An antibody Fv against a DUF7660 protein

The starting design is an antibody Fv that sits across helices and adjoining loops of the DUF7660 domain-containing protein from Ornithobacterium rhinotracheale.

Target: MKTDNIYEFAKKVTSKQDFIQFLTFLIDDYKNKNDWVNDTIDLFLDGMMGYIQDSLTDEISWKNLTEIFLAAKVYE

Starting design: VH: EVQLVESGGGLVKPGGSLRLSCAASGYTLYHRIVHWVRQAPGKGLEWIGYIFALVPYTHYNEKFKTRFTISVDKAKNSAYLQMNSLRAEDTAVYYCTRKRGKVGAFAYWGQGTLVTVSS VL: DIQMTQSPSSLSASVGDRVTITCRASEDIKNYLAWYQQKPGKVPKLLIYDASNLQTGVPSRFSGTGSGTDYTLTISSLQPEDVATYFCQQAYSPTHTFGQGTKLEIK

Predicted structure:
């Protein structure tokens, strides 16, 4: 419930402007330390890499980029 | 240790519905992609789809997209496969499965649950 | 979808024999190929990933080779416990697909 705003917003991301706003929410989410597993840059990048490898999309879109960044927060 | 345990299989009549469960332990299920795969008796493996439940994000094999739905209950650390409009050709053992780290292949399998669709 | 074609569909061999099973993809899958073993009544077990990498705990008699569209699983000296059905699987495309399987029996 406390992090539902960023996850609800992520579902709606389709444009460059939406993605920029998503990043603003992700920065705030990090500052609040909400449910972050990958809380250093190397862990975040490692999580991103793992999700990209496991997920099936091979196209880049603002929606898929949002998905990748959000997964990087927790993906192990 | 990572474990996946499927349940909810059984006998169902054509046209019916059934929900399968996949209970995960040893990790937080919604922090990873979980897949569903099936195997008809004496046949090969067929990929159904996956969910990354943090948001969620789903992807389905087009063959199943209109009849099957994958979901997760974060509190129970469990995934579900809702199957509707079942047909005889849906008779199979259903597995939930997960990839290992950065390997890109399915290394963790549950024991499977049998669904039989018959009159 | 990328079609995966295994051959043969079944085979019998003697203990100690060298066994090869092939898998052909309908297009280049860039070595994103896995091999699985499924013993009778058991769940699938990962053997090989990325075409040639042996999964931890898998005996060294198993090996994978190939590239592009053509891939091979080799058992260098068949053992009685290797009775199983073997499946290949591509993980290159968004929709994962499996070969139909190869049933291996001991004479």
């Amino acid at each position: 419930m406390k992090t539902d705003n960023i996850y609800e917003f992520a579902k709606k991301v389709t444009s460059k402007q939406d993605f920029i706003q998503f990043l603003t929410f992700l920065i705030d989410d990090y500052k609040n330390k909400n449910d972050w597993v990958n809380d250093t840059i190397d862990l975040f990048l490692d999580g991103m890499m793992g999700y990209i490898q496991d997920s099936l999309t091979d196209e880049i879109s603002w929606k898929n980029l949002t998905e990748i960044f959000l997964a990087a927060k927790v993906y192990e | 240790e990572v474990q996946l345990v499927e349940s909810g299989g059984g006998l169902v009549k054509p046209g019916g519905s059934l929900r399968l469960s996949c209970a995960a332990s040893g990790y937080t299920l919604y922090h990873r992609i979980v897949h569903w795969v099936r195997q008809a008796p004496g046949k090969g493996l067929e990929w159904i789809g996956y969910i990354f439940a943090l948001v969620p994000y789903t992807h389905y094999n087009e063959k199943f997209k209109t009849r099957f739905t994958i979901s997760v209950d974060k509190a129970k650390n469990s995934a579900y496969l809702q199957m509707n409009s079942l047909r005889a050709e849906d008779t199979a053992v259903y597995y939930c499965t997960r990839k290992r780290g950065k390997v890109g292949a399915f290394a963790y399998w549950g024991q499977g649950t049998l669904v039989t669709v018959s009159s | 979808d990328i079609q995966m074609t295994q051959s043969p569909s079944s085979l019998s061999a003697s203990v100690g024999d060298r066994v090869t099973i092939t898998c052909r993809a309908s297009e280049d899958i860039k070595n994103y190929l896995a091999w699985y073993q499924q013993k009778p009544g058991k769940v699938p077990k990962l053997l090989i990933y990325d075409a040639s990498n042996l999964q931890t705990g898998v005996p060294s008699r198993f090996s994978g080779t190939g590239s592009g569209t053509d891939y091979t699983l080799t058992i260098s000296s068949l053992q009685p416990e290797d009775v199983a059905t073997y499946f290949c699987q591509q993980a290159y495309s968004p929709t994962h697909t499996f070969g139909q399987g190869t049933k291996l029996e001991i004479k």

H: and L: mark the binder's heavy and light chains, and unprefixed residues are the target's. Numbering is sequential along each chain. CDR-H1 and CDR-H2 cover Y51, D54 and the target's C-terminal end, CDR-H3 reaches toward D46 and Q53, and both chains meet around L56. All structures and binding effects here are computed, not measured. Each round makes substitutions in the reference, the best design so far.

Round 1. Problem: H:F52 rests against Y51, A71 and Y75, while H:V103 grazes Q53. What is the expected effect of H:F52W/H:V103S? Solution: It is expected to diminish binding greatly. No reliable pose emerges, so the cause is uncertain, but tryptophan may be too bulky for this aromatic site.

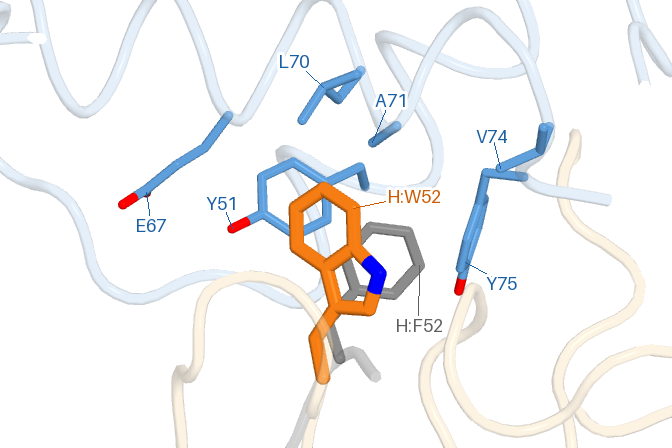
H:F52W near Y51, A71 and Y75, with the old side chain gray, the new one orange and target residues blue. Throughout, dashed lines are the polar contacts of just the one model drawn; the text counts only contacts that most of the models share.

Round 2. Problem: H:R32 forms a salt bridge with D54 and touches Y75 and E76, and H:F52 lies against Y51 and Y75. Would H:R32N/H:F52E strengthen the grip? Solution: No, the predicted grip weakens. The binder cannot be placed with confidence. Removing a charge pair and putting an acid among aromatic rings could each be costly.

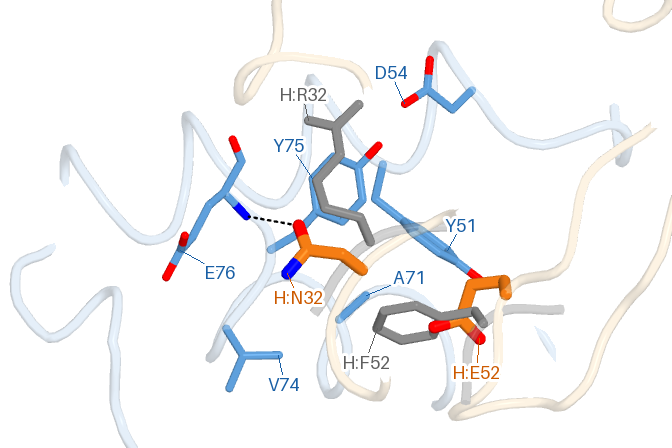
H:R32N/H:F52E near Y51, D54, Y75 and E76.

Round 3. Problem: H:L54 contacts Y7 and V74, and H:G104 brushes Q53. What happens to binding with H:L54W/H:G104T? Solution: It is predicted to deteriorate sharply. There is no trustworthy pose to inspect, though both residues grow and crowding is possible.

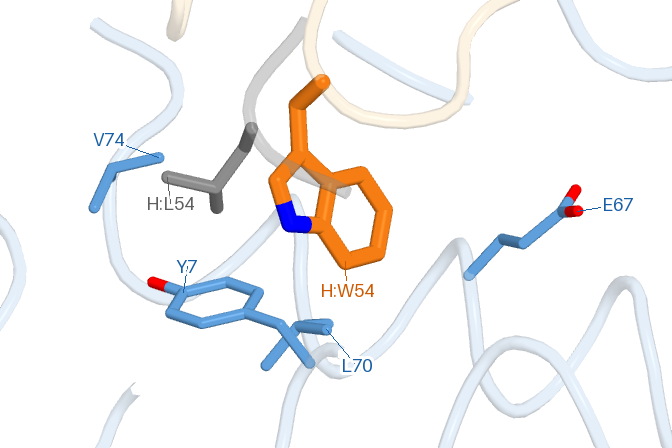
H:L54W near Y7, L70 and V74.

Round 4. Problem: H:F52 sits on Y51, A71 and Y75, whereas H:G101 hardly reaches D54. Is binding up, down or flat after H:F52Y/H:G101R? Solution: About flat, as modelled. Tyrosine keeps the ring's partners. H:R101 forms a salt bridge with D46 and hydrogen bonds to the backbones of D46 and E76. The contacts do not explain why these additions bring no net gain.

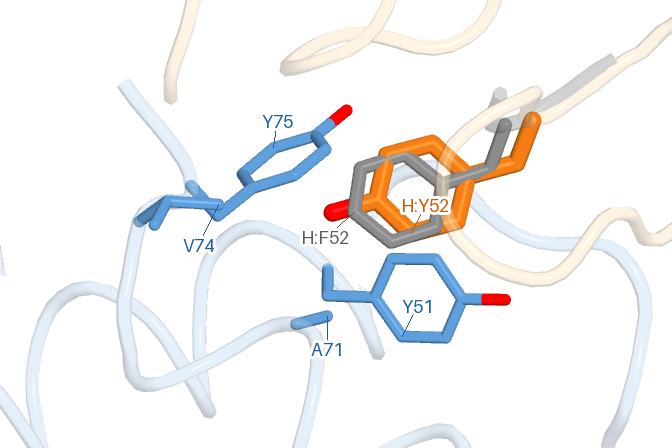
H:F52Y near Y51, A71 and Y75.

Round 5. Problem: H:Y50 lies on S55 and L56 and hydrogen-bonds to the L56 backbone, while H:Y57 leans on E67. Does H:Y50H/H:Y57D gain or lose affinity? Solution: It loses predicted affinity. Its placement is unresolved, but histidine may be too short for the backbone bond, and aspartate may repel E67.

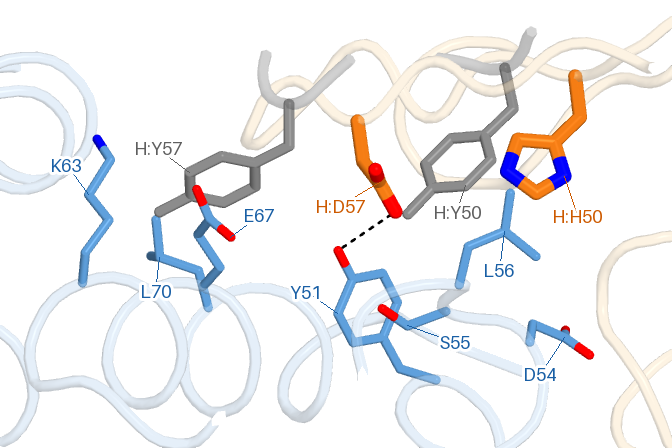
H:Y50H/H:Y57D near S55, L56 and E67.

Round 6. Problem: H:K102 pairs with D46, touches G50 and bonds through its backbone to Q53, and L:P94 rests on L56. Does H:K102Y/L:P94D make a better binder? Solution: No, the prediction is a worse one. No dependable pose results. The lost salt bridge or a charge beside hydrophobic L56 could be responsible.

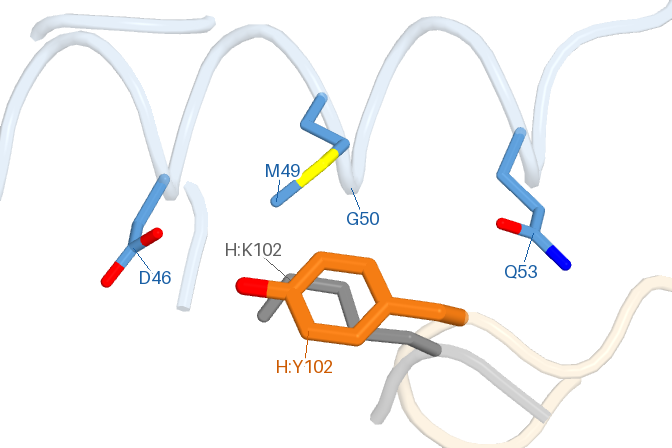
H:K102Y near D46, G50 and Q53.

Round 7. Problem: Again H:K102 starts out paired with D46 and L:P94 against L56. What should H:K102Y/L:P94M do to binding? Solution: It is expected to have little effect. H:Y102 only skims Q53, and L:M94 stays on L56. This differs from round 6 only at L:94, so methionine is favored over aspartate there, probably because leucine suits a nonpolar neighbor. The lysine's salt bridge appears dispensable in this setting.

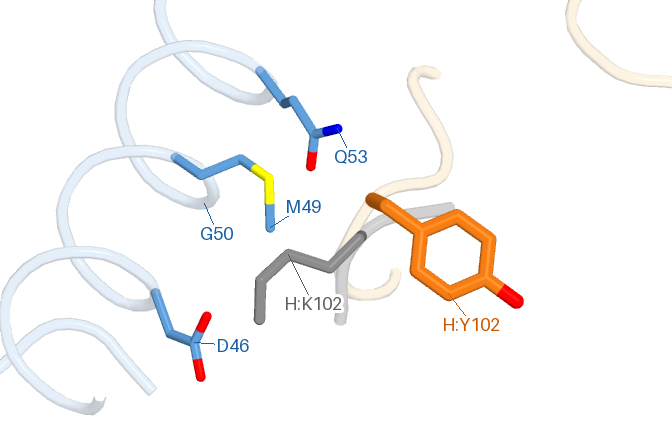
H:K102Y beside D46, M49 and Q53.

Round 8. Problem: H:V55 touches K11 and L70, and H:Y57 touches E67. Would H:V55L/H:Y57T tighten the hold on the target? Solution: Yes, predicted binding strengthens, and this becomes the reference. H:L55 now spans E67 and L70, while H:T57 just reaches Y51. Elsewhere, H:K99 loses its hydrogen bond to the D54 backbone. The longer leucine may fit the helix better beside a smaller neighbor, but neither substitution is tested alone.

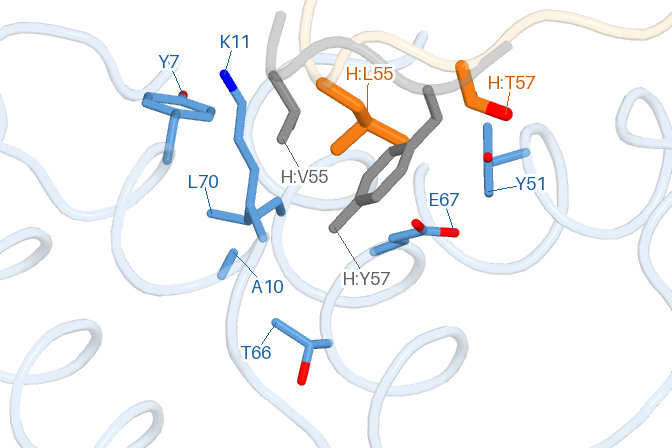
H:V55L/H:Y57T near K11, Y51, E67 and L70.

Round 9. Problem: L:S93 grazes L56, and L:P94 sits against it. How does binding respond to L:S93N/L:P94F? Solution: It is predicted to stay roughly level. Asparagine remains peripheral and phenylalanine takes over the L56 contact, suggesting that this edge tolerates nonpolar bulk without rewarding it.

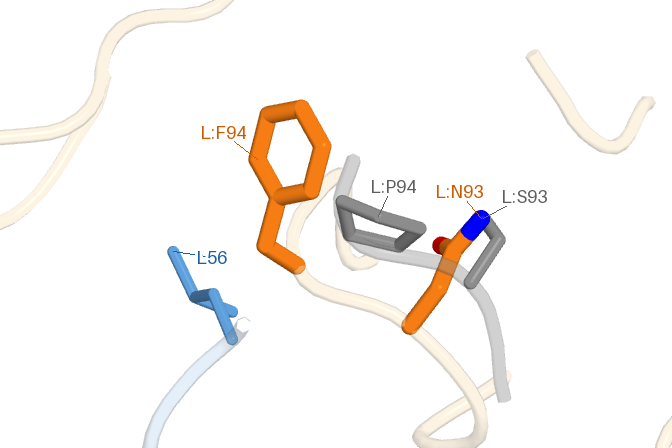
L:S93N/L:P94F beside L56.

Round 10. Problem: H:I33 nestles against Y51, D54 and S55, with its backbone bonded to Y75, and H:L54 touches Y7. Up, down or flat after H:I33V/H:L54V? Solution: Down, by computation. H:V33 scarcely reaches D54 and Y75, and L:P94 slips off L56, although H:V54 contacts Y7 and V74. Poorer filling at H:33 is a plausible cause.

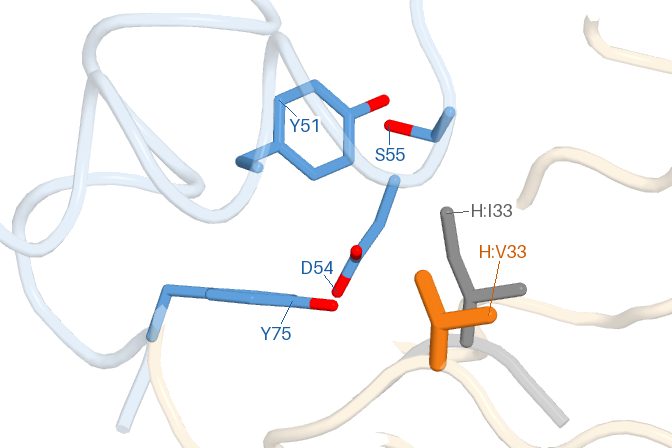
H:I33V near Y51, D54, S55 and Y75.

Round 11. Problem: H:Y50 touches L56 and bonds to its backbone, while L:T95 has no lasting target contact. Is affinity gained or lost with H:Y50L/L:T95A? Solution: Modelled affinity is lost. Neither new residue holds the target steadily, H:R32 loses its D54 salt bridge, and H:I33 leaves S55. Leucine lacks tyrosine's reach and hydroxyl, which may help seat the neighboring loop too.

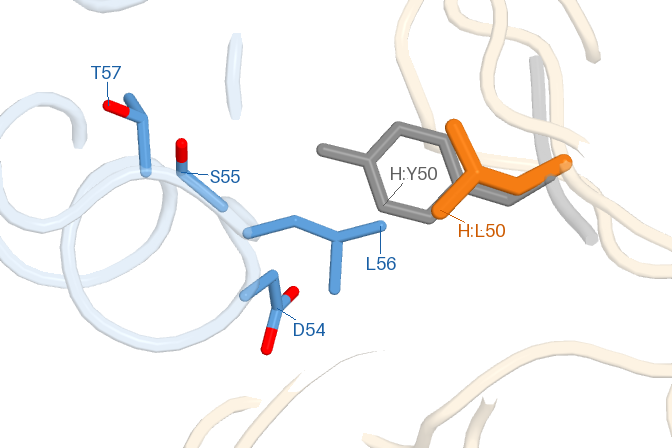
H:Y50L near D54, S55 and L56.

Round 12. Problem: H:H31 lies on V74 and H:L54 on Y7. Is H:H31R/H:L54F a better binder? Solution: Yes, it is predicted to be, and it becomes the reference. H:R31 extends across V37, V74 and E76, and H:F54 covers Y7, D35 and V74. A long cation near the acidic C-terminus and a flat ring beside Y7 may both contribute.

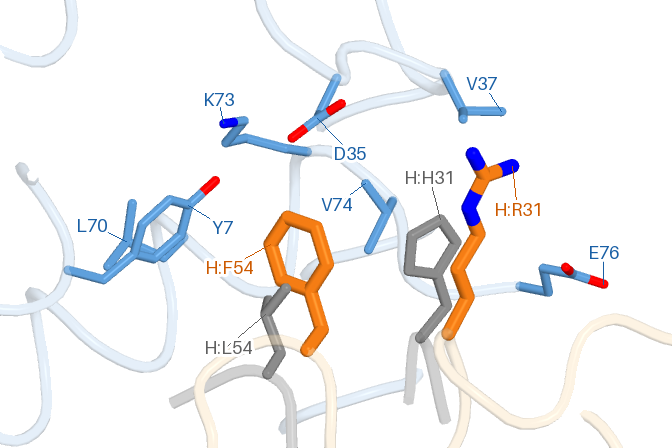
H:H31R/H:L54F near Y7, D35, V37, V74 and E76.

Round 13. Problem: H:K99 lies against D54, and L:P94 now only brushes L56. What effect is expected from H:K99Y/L:P94Y? Solution: Binding is expected to diminish. The tyrosines contact D54 and L56 respectively, and H:K102 settles on G50 and Q53, but H:R32 leaves Y75. Losing a positive charge beside D54 may outweigh the added packing.

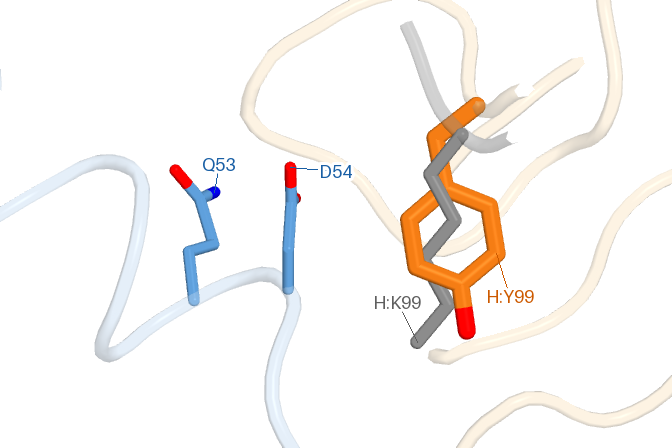
H:K99Y near Q53 and D54.

Round 14. Problem: H:I33 fits among Y51, D54, S55 and Y75, while L:S93 skims L56. Would H:I33L/L:S93D firm up the grip? Solution: No, the computed grip loosens. Leucine keeps D54 and Y75 but gives up Y51, S55 and the backbone bond, and L:D93 stays marginal. H:R31 leaves V74, H:K99 leaves D54, and H:K102 changes partners. Isoleucine's branching may matter, though an acid near L56 could also hurt.

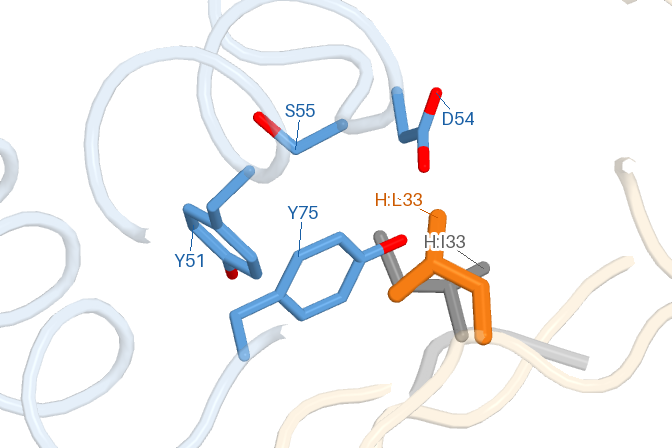
H:I33L near Y51, D54, S55 and Y75.

Round 15. Problem: H:Y50 holds S55 and L56, and H:F52 meets Y51, A71 and Y75. What becomes of binding with H:Y50W/H:F52I? Solution: Predicted binding deteriorates severely. The binder adopts a different pose, with H:W50 on Y75 and H:I52 on Y51. The original rings probably help set its orientation.

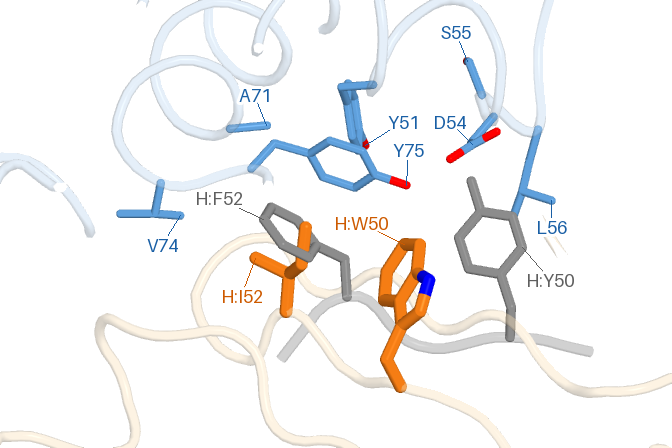
H:Y50W/H:F52I near Y51, L56, A71 and Y75.

Round 16. Problem: H:G101 and H:G104 make only glancing contact with D54 and Q53 respectively. Does binding go up, go down or stay flat with H:G101R/H:G104V? Solution: Up, in the prediction, and this becomes the reference. H:R101 forms a salt bridge with D46, while H:V104 still only grazes Q53. The same bridge comes without a net gain in round 4, so the benefit may depend on the surrounding substitutions or on valine stiffening the loop.

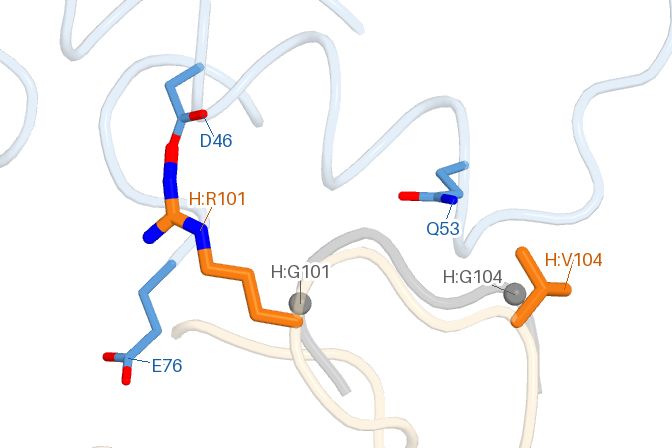
H:G101R/H:G104V near D46, Q53 and E76.

Round 17. Problem: H:R32 pairs with D54, lies on Y75 and bonds to the E76 backbone, and H:I33 fills the space by Y51 and S55. Does H:R32V/H:I33S gain or lose affinity? Solution: It loses a great deal of predicted affinity. Valine touches only E76, and serine makes only a hydrogen bond to Y75. H:Y50 loses its bond to L56, though H:L55 picks up Y51. The short side chains probably strip both charge pairing and packing from the center.

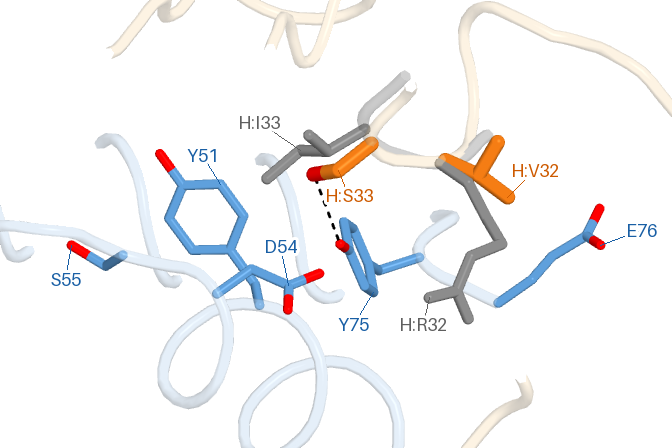
H:R32V/H:I33S near Y51, D54, Y75 and E76.

The best design overall comes from round 16 and carries H:H31R/H:L54F/H:V55L/H:Y57T/H:G101R/H:G104V. It is predicted to bind far better than the start, with moderate confidence in the modelled interface.

Final design: VH: EVQLVESGGGLVKPGGSLRLSCAASGYTLYRRIVHWVRQAPGKGLEWIGYIFAFLPTTHYNEKFKTRFTISVDKAKNSAYLQMNSLRAEDTAVYYCTRKRRKVVAFAYWGQGTLVTVSS VL: DIQMTQSPSSLSASVGDRVTITCRASEDIKNYLAWYQQKPGKVPKLLIYDASNLQTGVPSRFSGTGSGTDYTLTISSLQPEDVATYFCQQAYSPTHTFGQGTKLEIK

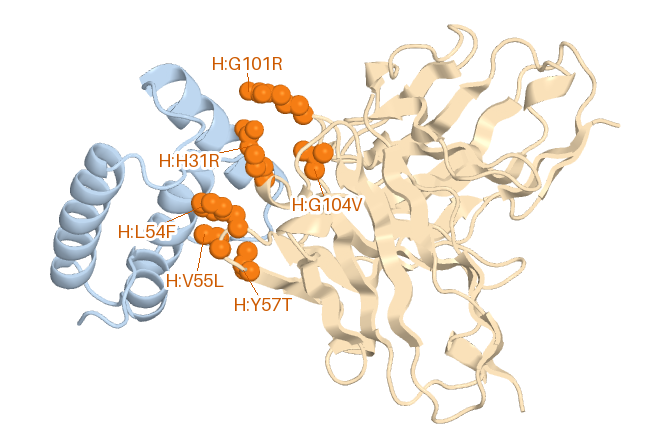
The whole final complex, with the target pale blue, the binder pale orange and side chains that differ from the start as orange spheres.

The predictions favor keeping a closely fitted core: arginine at H:32 for D54 and E76, isoleucine at H:33 against Y51 and Y75, tyrosine at H:50 for the L56 backbone, and phenylalanine or perhaps tyrosine at H:52. Around it they favor positive side chains facing the target's acids, with H:R31 at E76, H:K99 at D54 and H:R101 at D46. They also favor nonpolar cover from H:F54 over Y7 and V74 and from H:L55 over L70, alongside H:T57 and H:V104. Every gain comes from paired substitutions, so individual credit remains uncertain. The predictions argue against shortening H:32, reshaping H:33, replacing the tyrosine at H:50, putting tryptophan at H:52 or H:54, and placing an acid in the aromatic site or against L56.